A minibinder for the HigA antidote protein

We start with a helical minibinder of 74 residues that has no settled position on its target, a bacterial addiction module antidote protein of the HigA family. Every structure and binding outcome here is predicted, and none is measured.

Here is the target: MRKTAKRRPPVHPGEILREEFMKGRDLSAYALSKGLGVPAPRVNDLINEKRGLSPDTARRLAAYFGNSVEFWMGLQADYEIELERDKCSDEELHAIVNAPSG

And here is the starting design: MEEKLKEQVEKMREVYEEHRQYMAEGRDKEETYELVKGKAKKVFKEAPEEVKKAPEFNNAYAAALKAIYSSFYQ

Predicted structure:
Amino acid sequence: MRKTAKRRPPVHPGEILREEFMKGRDLSAYALSKGLGVPAPRVNDLINEKRGLSPDTARRLAAYFGNSVEFWMGLQADYEIELERDKCSDEELHAIVNAPSG
Amino acid sequence: MEEKLKEQVEKMREVYEEHRQYMAEGRDKEETYELVKGKAKKVFKEAPEEVKKAPEFNNAYAAALKAIYSSFYQ
């Protein structure tokens, strides 16, 4: 019996931080935590995808890497949206009555 | 602004535009994702250290990455 292949899992912001920002710079979690001014467990949990990316961490990352807070928060938002797409069927959404016109 | 920075920013923006073009052409989503991600990472890796620290370059890299990751799931 042939099973339908699942779509690729949503990408956690921690993966992007680890693979696209730390790996190319040979940057350890410890060094990053020192640079951000946060405890090492906070960085480790993020890059191991055990913790979501908070606005505070996003501001620190943006300052550290020279990009925008909106980039980091957008990654987190996209991740959460994609997780929800897999949970709620189109039928459930289509059953929701639109808001009344004002 | 240093000419080297400007050159590397343009390389990264070209990667972003290439991704848009491939998606508009209807190319296979998985192949496009892998190809363009590889190109963006190569531009970043080969950029001079001073460029890698510049906000304009980092924002261009971030934009390319976001487009690549976002389009995969849409």
């Amino acid at each position: 019996m042939r099973k339908t292949a699942k779509r690729r899992p949503p990408v956690h912001p921690g993966e992007i931080l680890r693979e696209e920002f730390m790996k190319g710079r040979d940057l350890s979690a410890y060094a990053l935590s020192k640079g951000l001014g946060v405890p090492a467990p906070r960085v480790n949990d993020l890059i191991n995808e055990k913790r979501g990316l908070s606005p505070d961490t996003a501001r620190r990352l943006a300052a550290y890497f020279g990009n925008s807070v909106e980039f980091w928060m957008g990654l987190q938002a996209d991740y959460e949206i994609e997780l929800e797409r897999d949970k709620c069927s189109d039928e459930e959404l289509h059953a929701i009555v639109n808001a009344p016109s004002g | 602004m240093e000419e080297k920075l400007k050159e590397q920013v343009e390389k990264m923006r070209e990667v972003y535009e290439e991704h848009r073009q491939y998606m508009a052409e209807g190319r296979d989503k998985e192949e496009t994702y892998e190809l363009v991600k590889g190109k963006a990472k190569k531009v970043f890796k080969e950029a001079p250290e001073e460029v890698k620290k510049a906000p304009e370059f980092n924002n261009a890299y971030a934009a390319a990455l976001k487009a690549i990751y976002s389009s995969f799931y849409q």

Each mutant is built on the best design so far, the incumbent, and compared with it. Mutations are always in the binder.

We begin with aspartate in place of Lys52, in helix 3, and tryptophan in place of Tyr69, in helix 4. Neither original residue has contacts we can trust. Predicted affinity is lower, so we keep the start. The mutant is also unsettled, leaving no structural explanation.

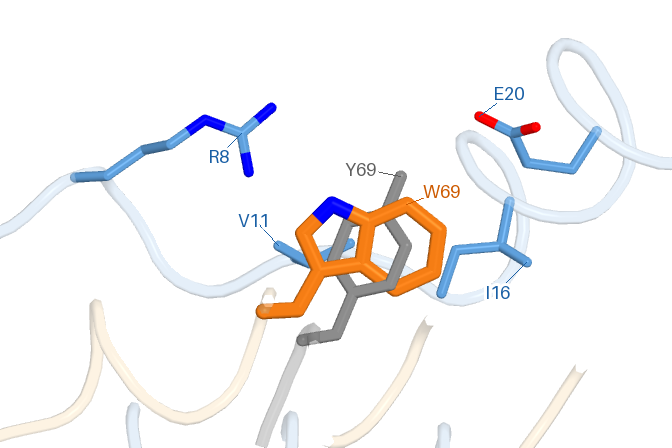
Tryptophan (orange) in place of Tyr69 (gray), with target Arg8, Val11, Ile16 and Glu20 (blue). These views use one predicted model apiece and draw its polar contacts as dashes; only those that persist from model to model count as bonds in the text.

Consider arginine in place of Lys37, a helix 2 residue with no reliable partner. It tends to leave predicted binding alone. The placement remains uncertain, and lysine stays.

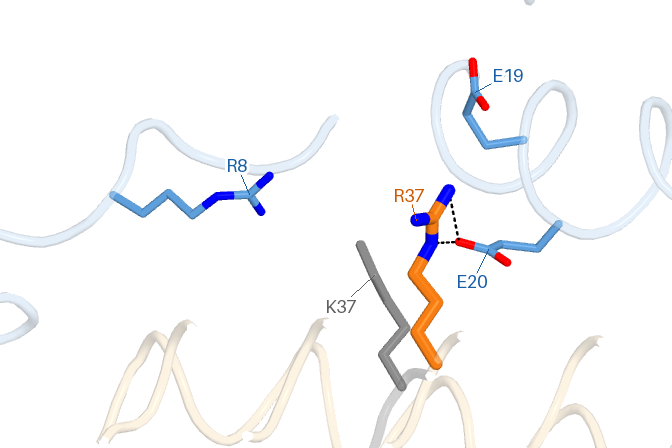
Arginine in place of Lys37, with target Arg8, Glu19 and Glu20.

Also in helix 2, we have phenylalanine in place of Tyr33, whose contacts are likewise unknown. With this introduced, predicted affinity rises, giving a new incumbent. The binder now takes a definite position, with Phe33 against target Arg8. Perhaps the ring fits more easily without its hydroxyl.

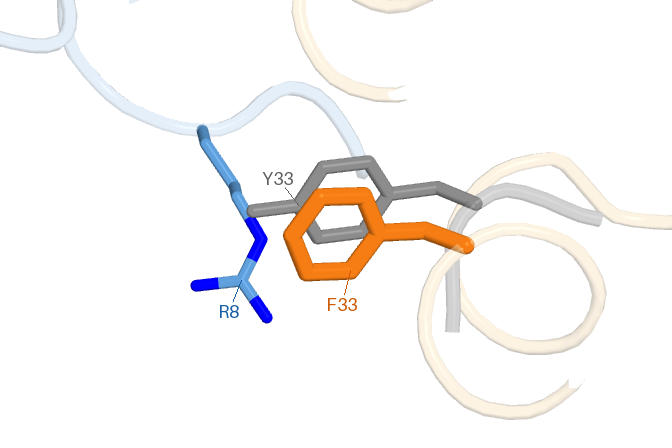
Phenylalanine in place of Tyr33, with target Arg8.

Next come asparagine in place of Lys37, which forms a salt bridge with target Glu20, and arginine in place of Leu65, which reaches from helix 4 to target Glu20 and Phe21. Computed affinity is far lower, and we keep neither. The binder loses its defined position. A long, charged side chain may fit poorly beside Phe21, though either mutation could be responsible.

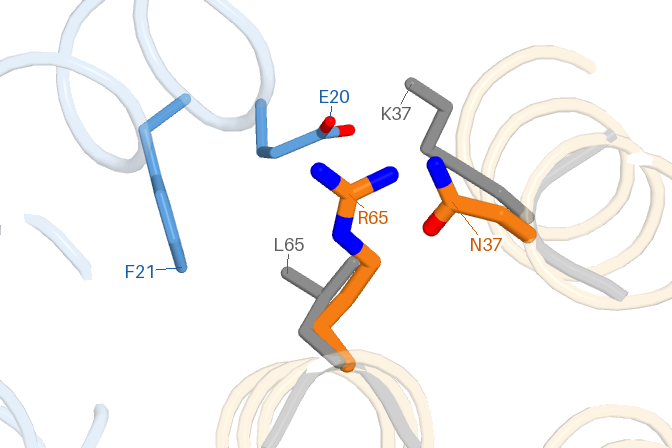
Arginine in place of Leu65 and asparagine in place of Lys37, overlaid on the incumbent's pose, with target Glu20 and Phe21.

Consider arginine in place of Lys41, which sits in helix 2 and only grazes target Glu19 and Glu20. It tends to improve modelled binding, and we carry it forward. Arg41 forms a salt bridge with Glu20, while the binder's Lys37 gives up its own. Arginine's broad guanidinium group probably meets that carboxylate more readily.

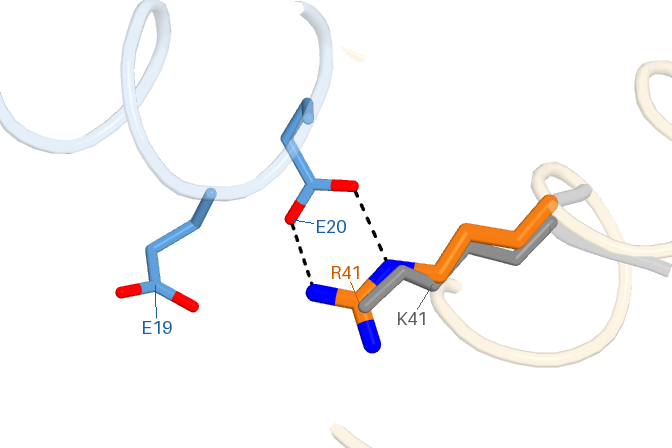
Arginine in place of Lys41, with target Glu19 and Glu20.

Now take arginine in place of Lys29, a helix 2 residue without a consistent target partner, and arginine in place of Leu65, which rests on target Glu20 and Phe21. With both introduced, predicted affinity falls sharply, and the incumbent stands. Again the placement becomes uncertain. Suspicion falls on the shared Arg65, although it is never tested alone.

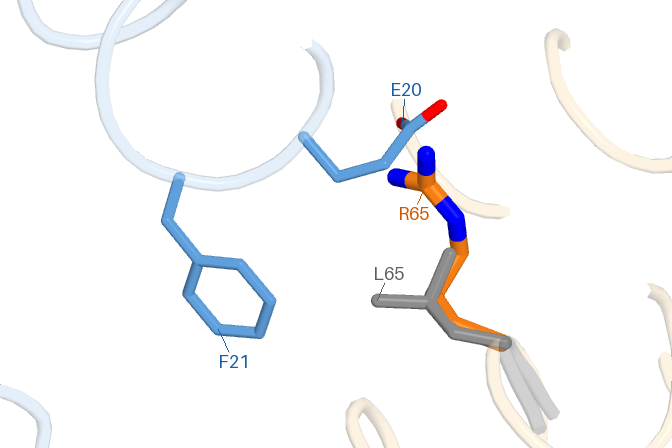
Arginine in place of Leu65, overlaid on the incumbent's pose, with target Glu20 and Phe21.

Consider arginine in place of Lys37 in the present background, where the lysine lies against target Glu20. Expected binding hardly moves, so lysine stays. Arginine touches the same glutamate and apparently adds nothing.

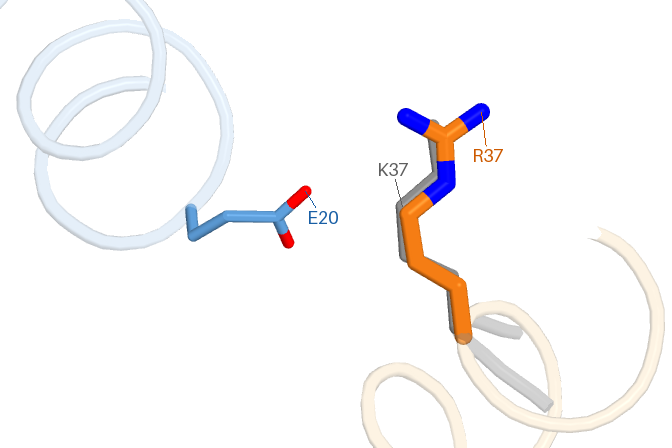
Arginine in place of Lys37, with target Glu20.

The next mutant has leucine in place of Lys37, still against target Glu20, and serine in place of Ala62, in helix 4 against target Phe71. Its predicted affinity is far higher, and it becomes the incumbent. Leu37 only brushes Glu20, while Ser62 keeps the Phe71 contact and hydrogen bonds to target Asn67. The binder's Phe44 also settles onto target Gly24, and its Tyr61 onto target Glu20 and Phe21. The new bond and closer fit may both help, but we cannot divide the credit.

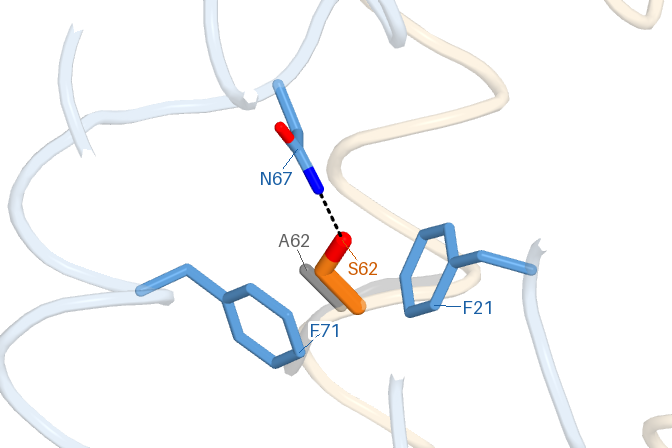
Serine in place of Ala62, with target Phe21, Asn67 and Phe71.

Then comes isoleucine in place of Arg41, the salt bridge partner of target Glu20. With it introduced, computed affinity drops steeply, so arginine stays. Isoleucine scarcely reaches Glu20, and the binder's Phe44 leaves target Gly24. The position seems to need both length and positive charge.

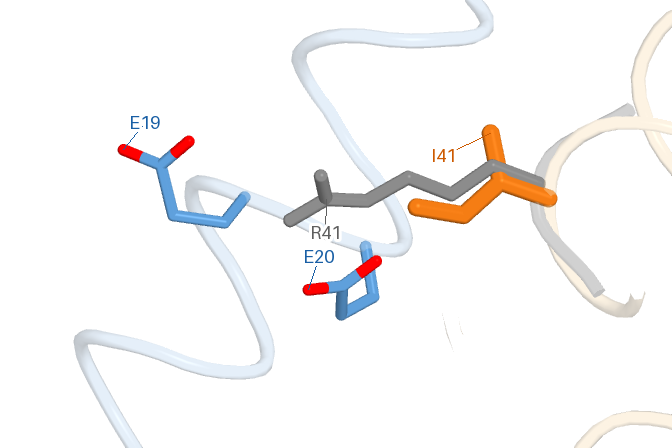
Isoleucine in place of Arg41, with target Glu19 and Glu20.

In helix 4, take asparagine in place of Tyr61 and glutamine in place of Phe72. The tyrosine contacts target Glu20 and Phe21 and hydrogen bonds to the Glu20 backbone, while the phenylalanine leans on target Arg8. Predicted affinity is similar, and the incumbent holds. Asn61 makes no lasting contact, whereas Gln72 stays against Arg8 and adds a hydrogen bond. A loss and a gain may cancel.

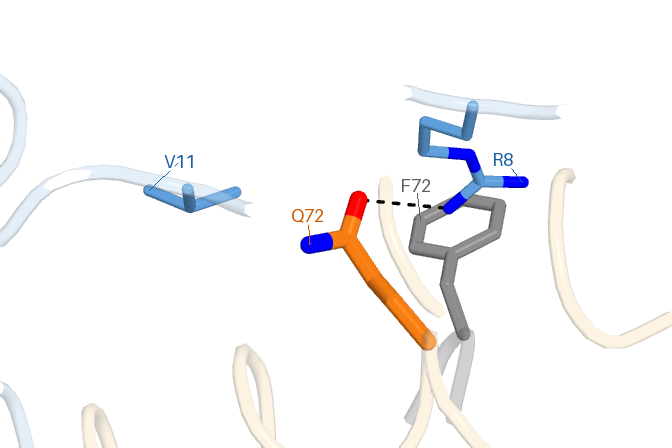
Glutamine in place of Phe72, with target Arg8 and Val11.

Consider leucine in place of both Tyr61 and Phe72, starting from those same contacts. The pair tends to improve predicted binding, and both are kept. Leu61 lies against target Phe21, Leu72 against target Arg8, and the backbone of the binder's Lys52 gains a hydrogen bond to target Arg25. Smaller nonpolar side chains may let the binder seat better, though neither is tested separately.

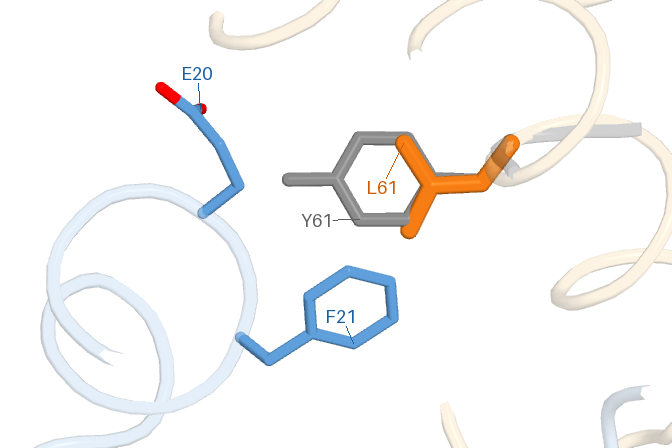
Leucine in place of Tyr61, with target Glu20 and Phe21.

Now we have aspartate in place of Phe44, which covers target Gly24 and Arg25 from helix 2, and asparagine in place of Leu65, against target Glu20 and Phe21. With these introduced, modelled affinity holds steady, and neither is adopted. Asp44 forms a salt bridge with Arg25, while Asn65 retains only Glu20. The new charge pair may offset the lost nonpolar contact.

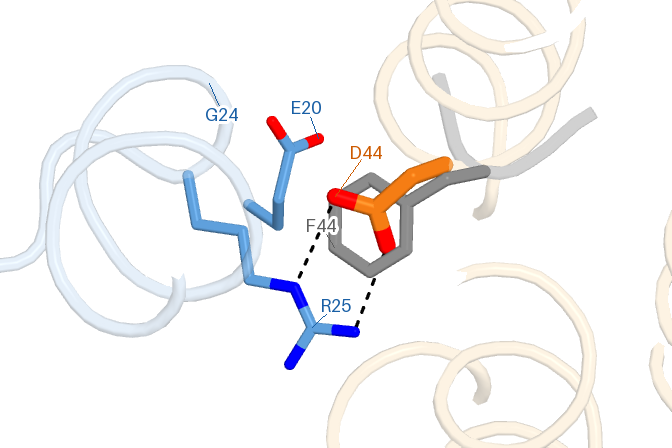
Aspartate in place of Phe44, with target Glu20, Gly24 and Arg25.

Another mutant has only tyrosine in place of Phe44, the ring on target Gly24 and Arg25. Its predicted affinity is lower, so phenylalanine stays. Tyrosine keeps both contacts and even hydrogen bonds to Arg25, so the contacts do not explain the decline.

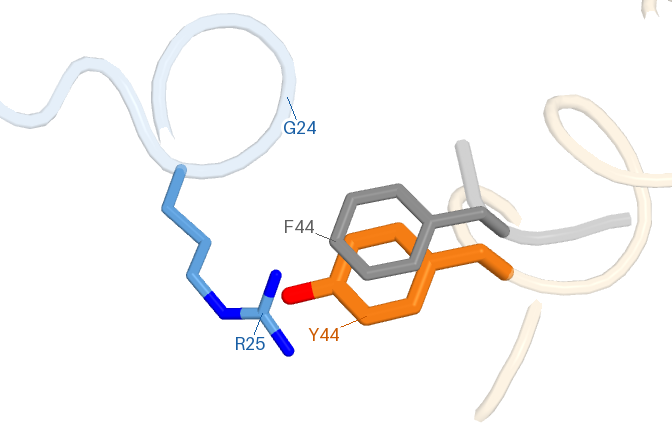
Tyrosine in place of Phe44, with target Gly24 and Arg25.

Consider leucine in place of Tyr69 and lysine in place of Tyr73, both in helix 4. Tyr69 touches target Val11, Ile16 and Glu20, hydrogen bonding to that glutamate. Tyr73 touches target Pro10 and Glu82 and hydrogen bonds to the Val11 backbone. The pair greatly worsens predicted binding and is dropped. Leu69 keeps only Val11 and Ile16. Lys73 forms a salt bridge with target Asp78, while the binder's Lys66 and Ser70 lose their bonds to it. Losing both tyrosine hydrogen bonds and disturbing that network probably outweighs the new bridge.

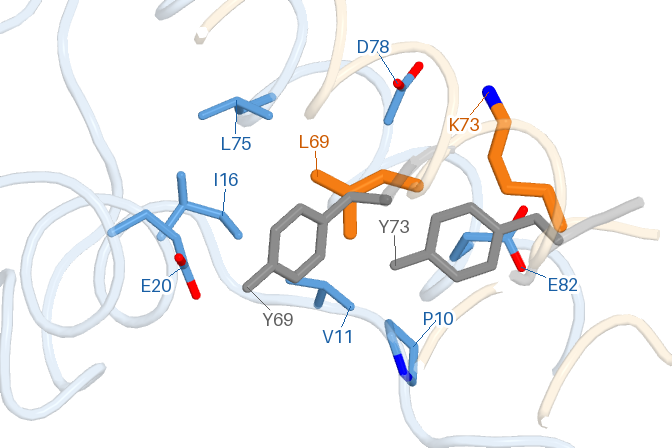
Leucine in place of Tyr69 and lysine in place of Tyr73, with target Pro10, Val11, Ile16, Glu20, Asp78 and Glu82.

Next is glutamate in place of Leu61, against target Phe21, with leucine in place of Tyr73, against target Pro10, Val11 and Glu82. With both introduced, expected affinity falls, and the incumbent remains. Glu61 only skims the target, and Leu73 keeps Pro10 and Glu82 but cannot bond to Val11. The binder's Lys52 and Asn58 also lose hydrogen bonds to target Arg25. Either the missing hydroxyl or an acid near target Glu20 could be to blame.

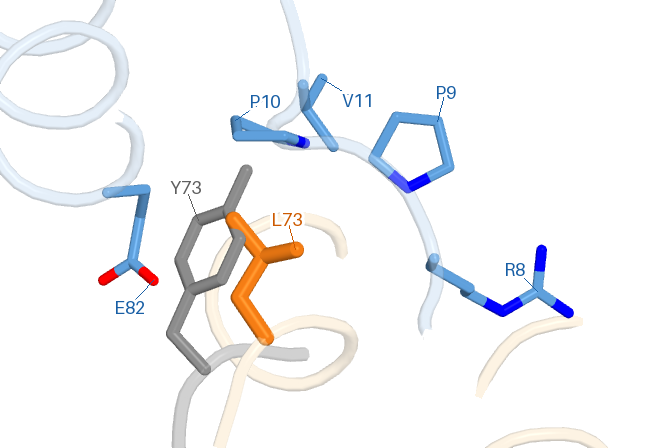
Leucine in place of Tyr73, with target Arg8, Pro9, Pro10, Val11 and Glu82.

Take glutamate in place of Asn59, a helix 4 residue lightly touching the target loop at Gly66, Asn67 and Ser68. Predicted affinity is similar, and asparagine stays. Glutamate merely brushes Gly66 and Asn67, suggesting a peripheral position.

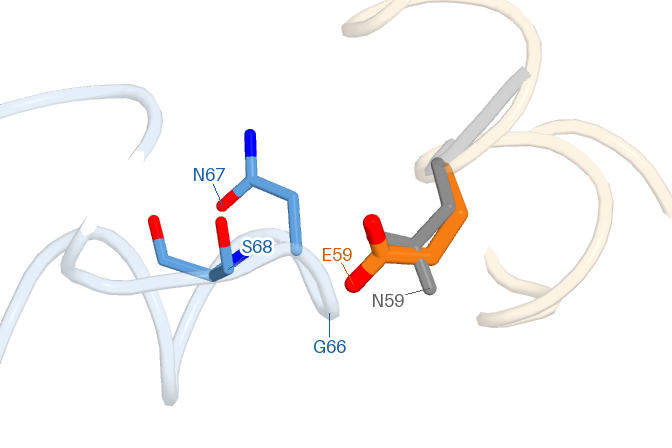
Glutamate in place of Asn59, with target Gly66, Asn67 and Ser68.

The best design therefore carries Phe33, Leu37, Arg41, Leu61, Ser62 and Leu72. It has a confidently modelled interface and is predicted to bind far better than the start.

Here is its sequence: MEEKLKEQVEKMREVYEEHRQYMAEGRDKEETFELVLGKARKVFKEAPEEVKKAPEFNNALSAALKAIYSSLYQ

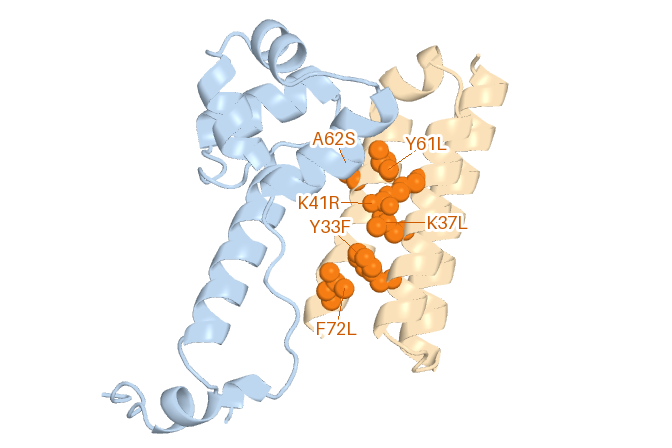
The final complex, with the target pale blue, the binder pale orange and side chains that differ from the start as orange spheres.

So what does this target want? The predictions favor an interface carried mainly by binder helix 4. They favor tyrosines at 69 and 73, whose rings cover target Pro10, Val11 and Ile16 while hydrogen bonding to Glu20 and the Val11 backbone. Leucines at 61 and 65 meet target Phe21, and another at 72 meets target Arg8, although neutral polar replacements are tolerated in certain pairs. Around them, binder Asn58 bonds to target Arg25, Ser62 to target Asn67, and Lys66 and Ser70 to target Asp78.

In helix 2, the predictions favor arginine at 41 to pair with target Glu20, and phenylalanine over tyrosine at 33 and 44. They argue against giving up that salt bridge and, on the evidence of paired mutations, against replacing the two tyrosines or putting arginine at 65 or glutamate at 61, beside target Phe21.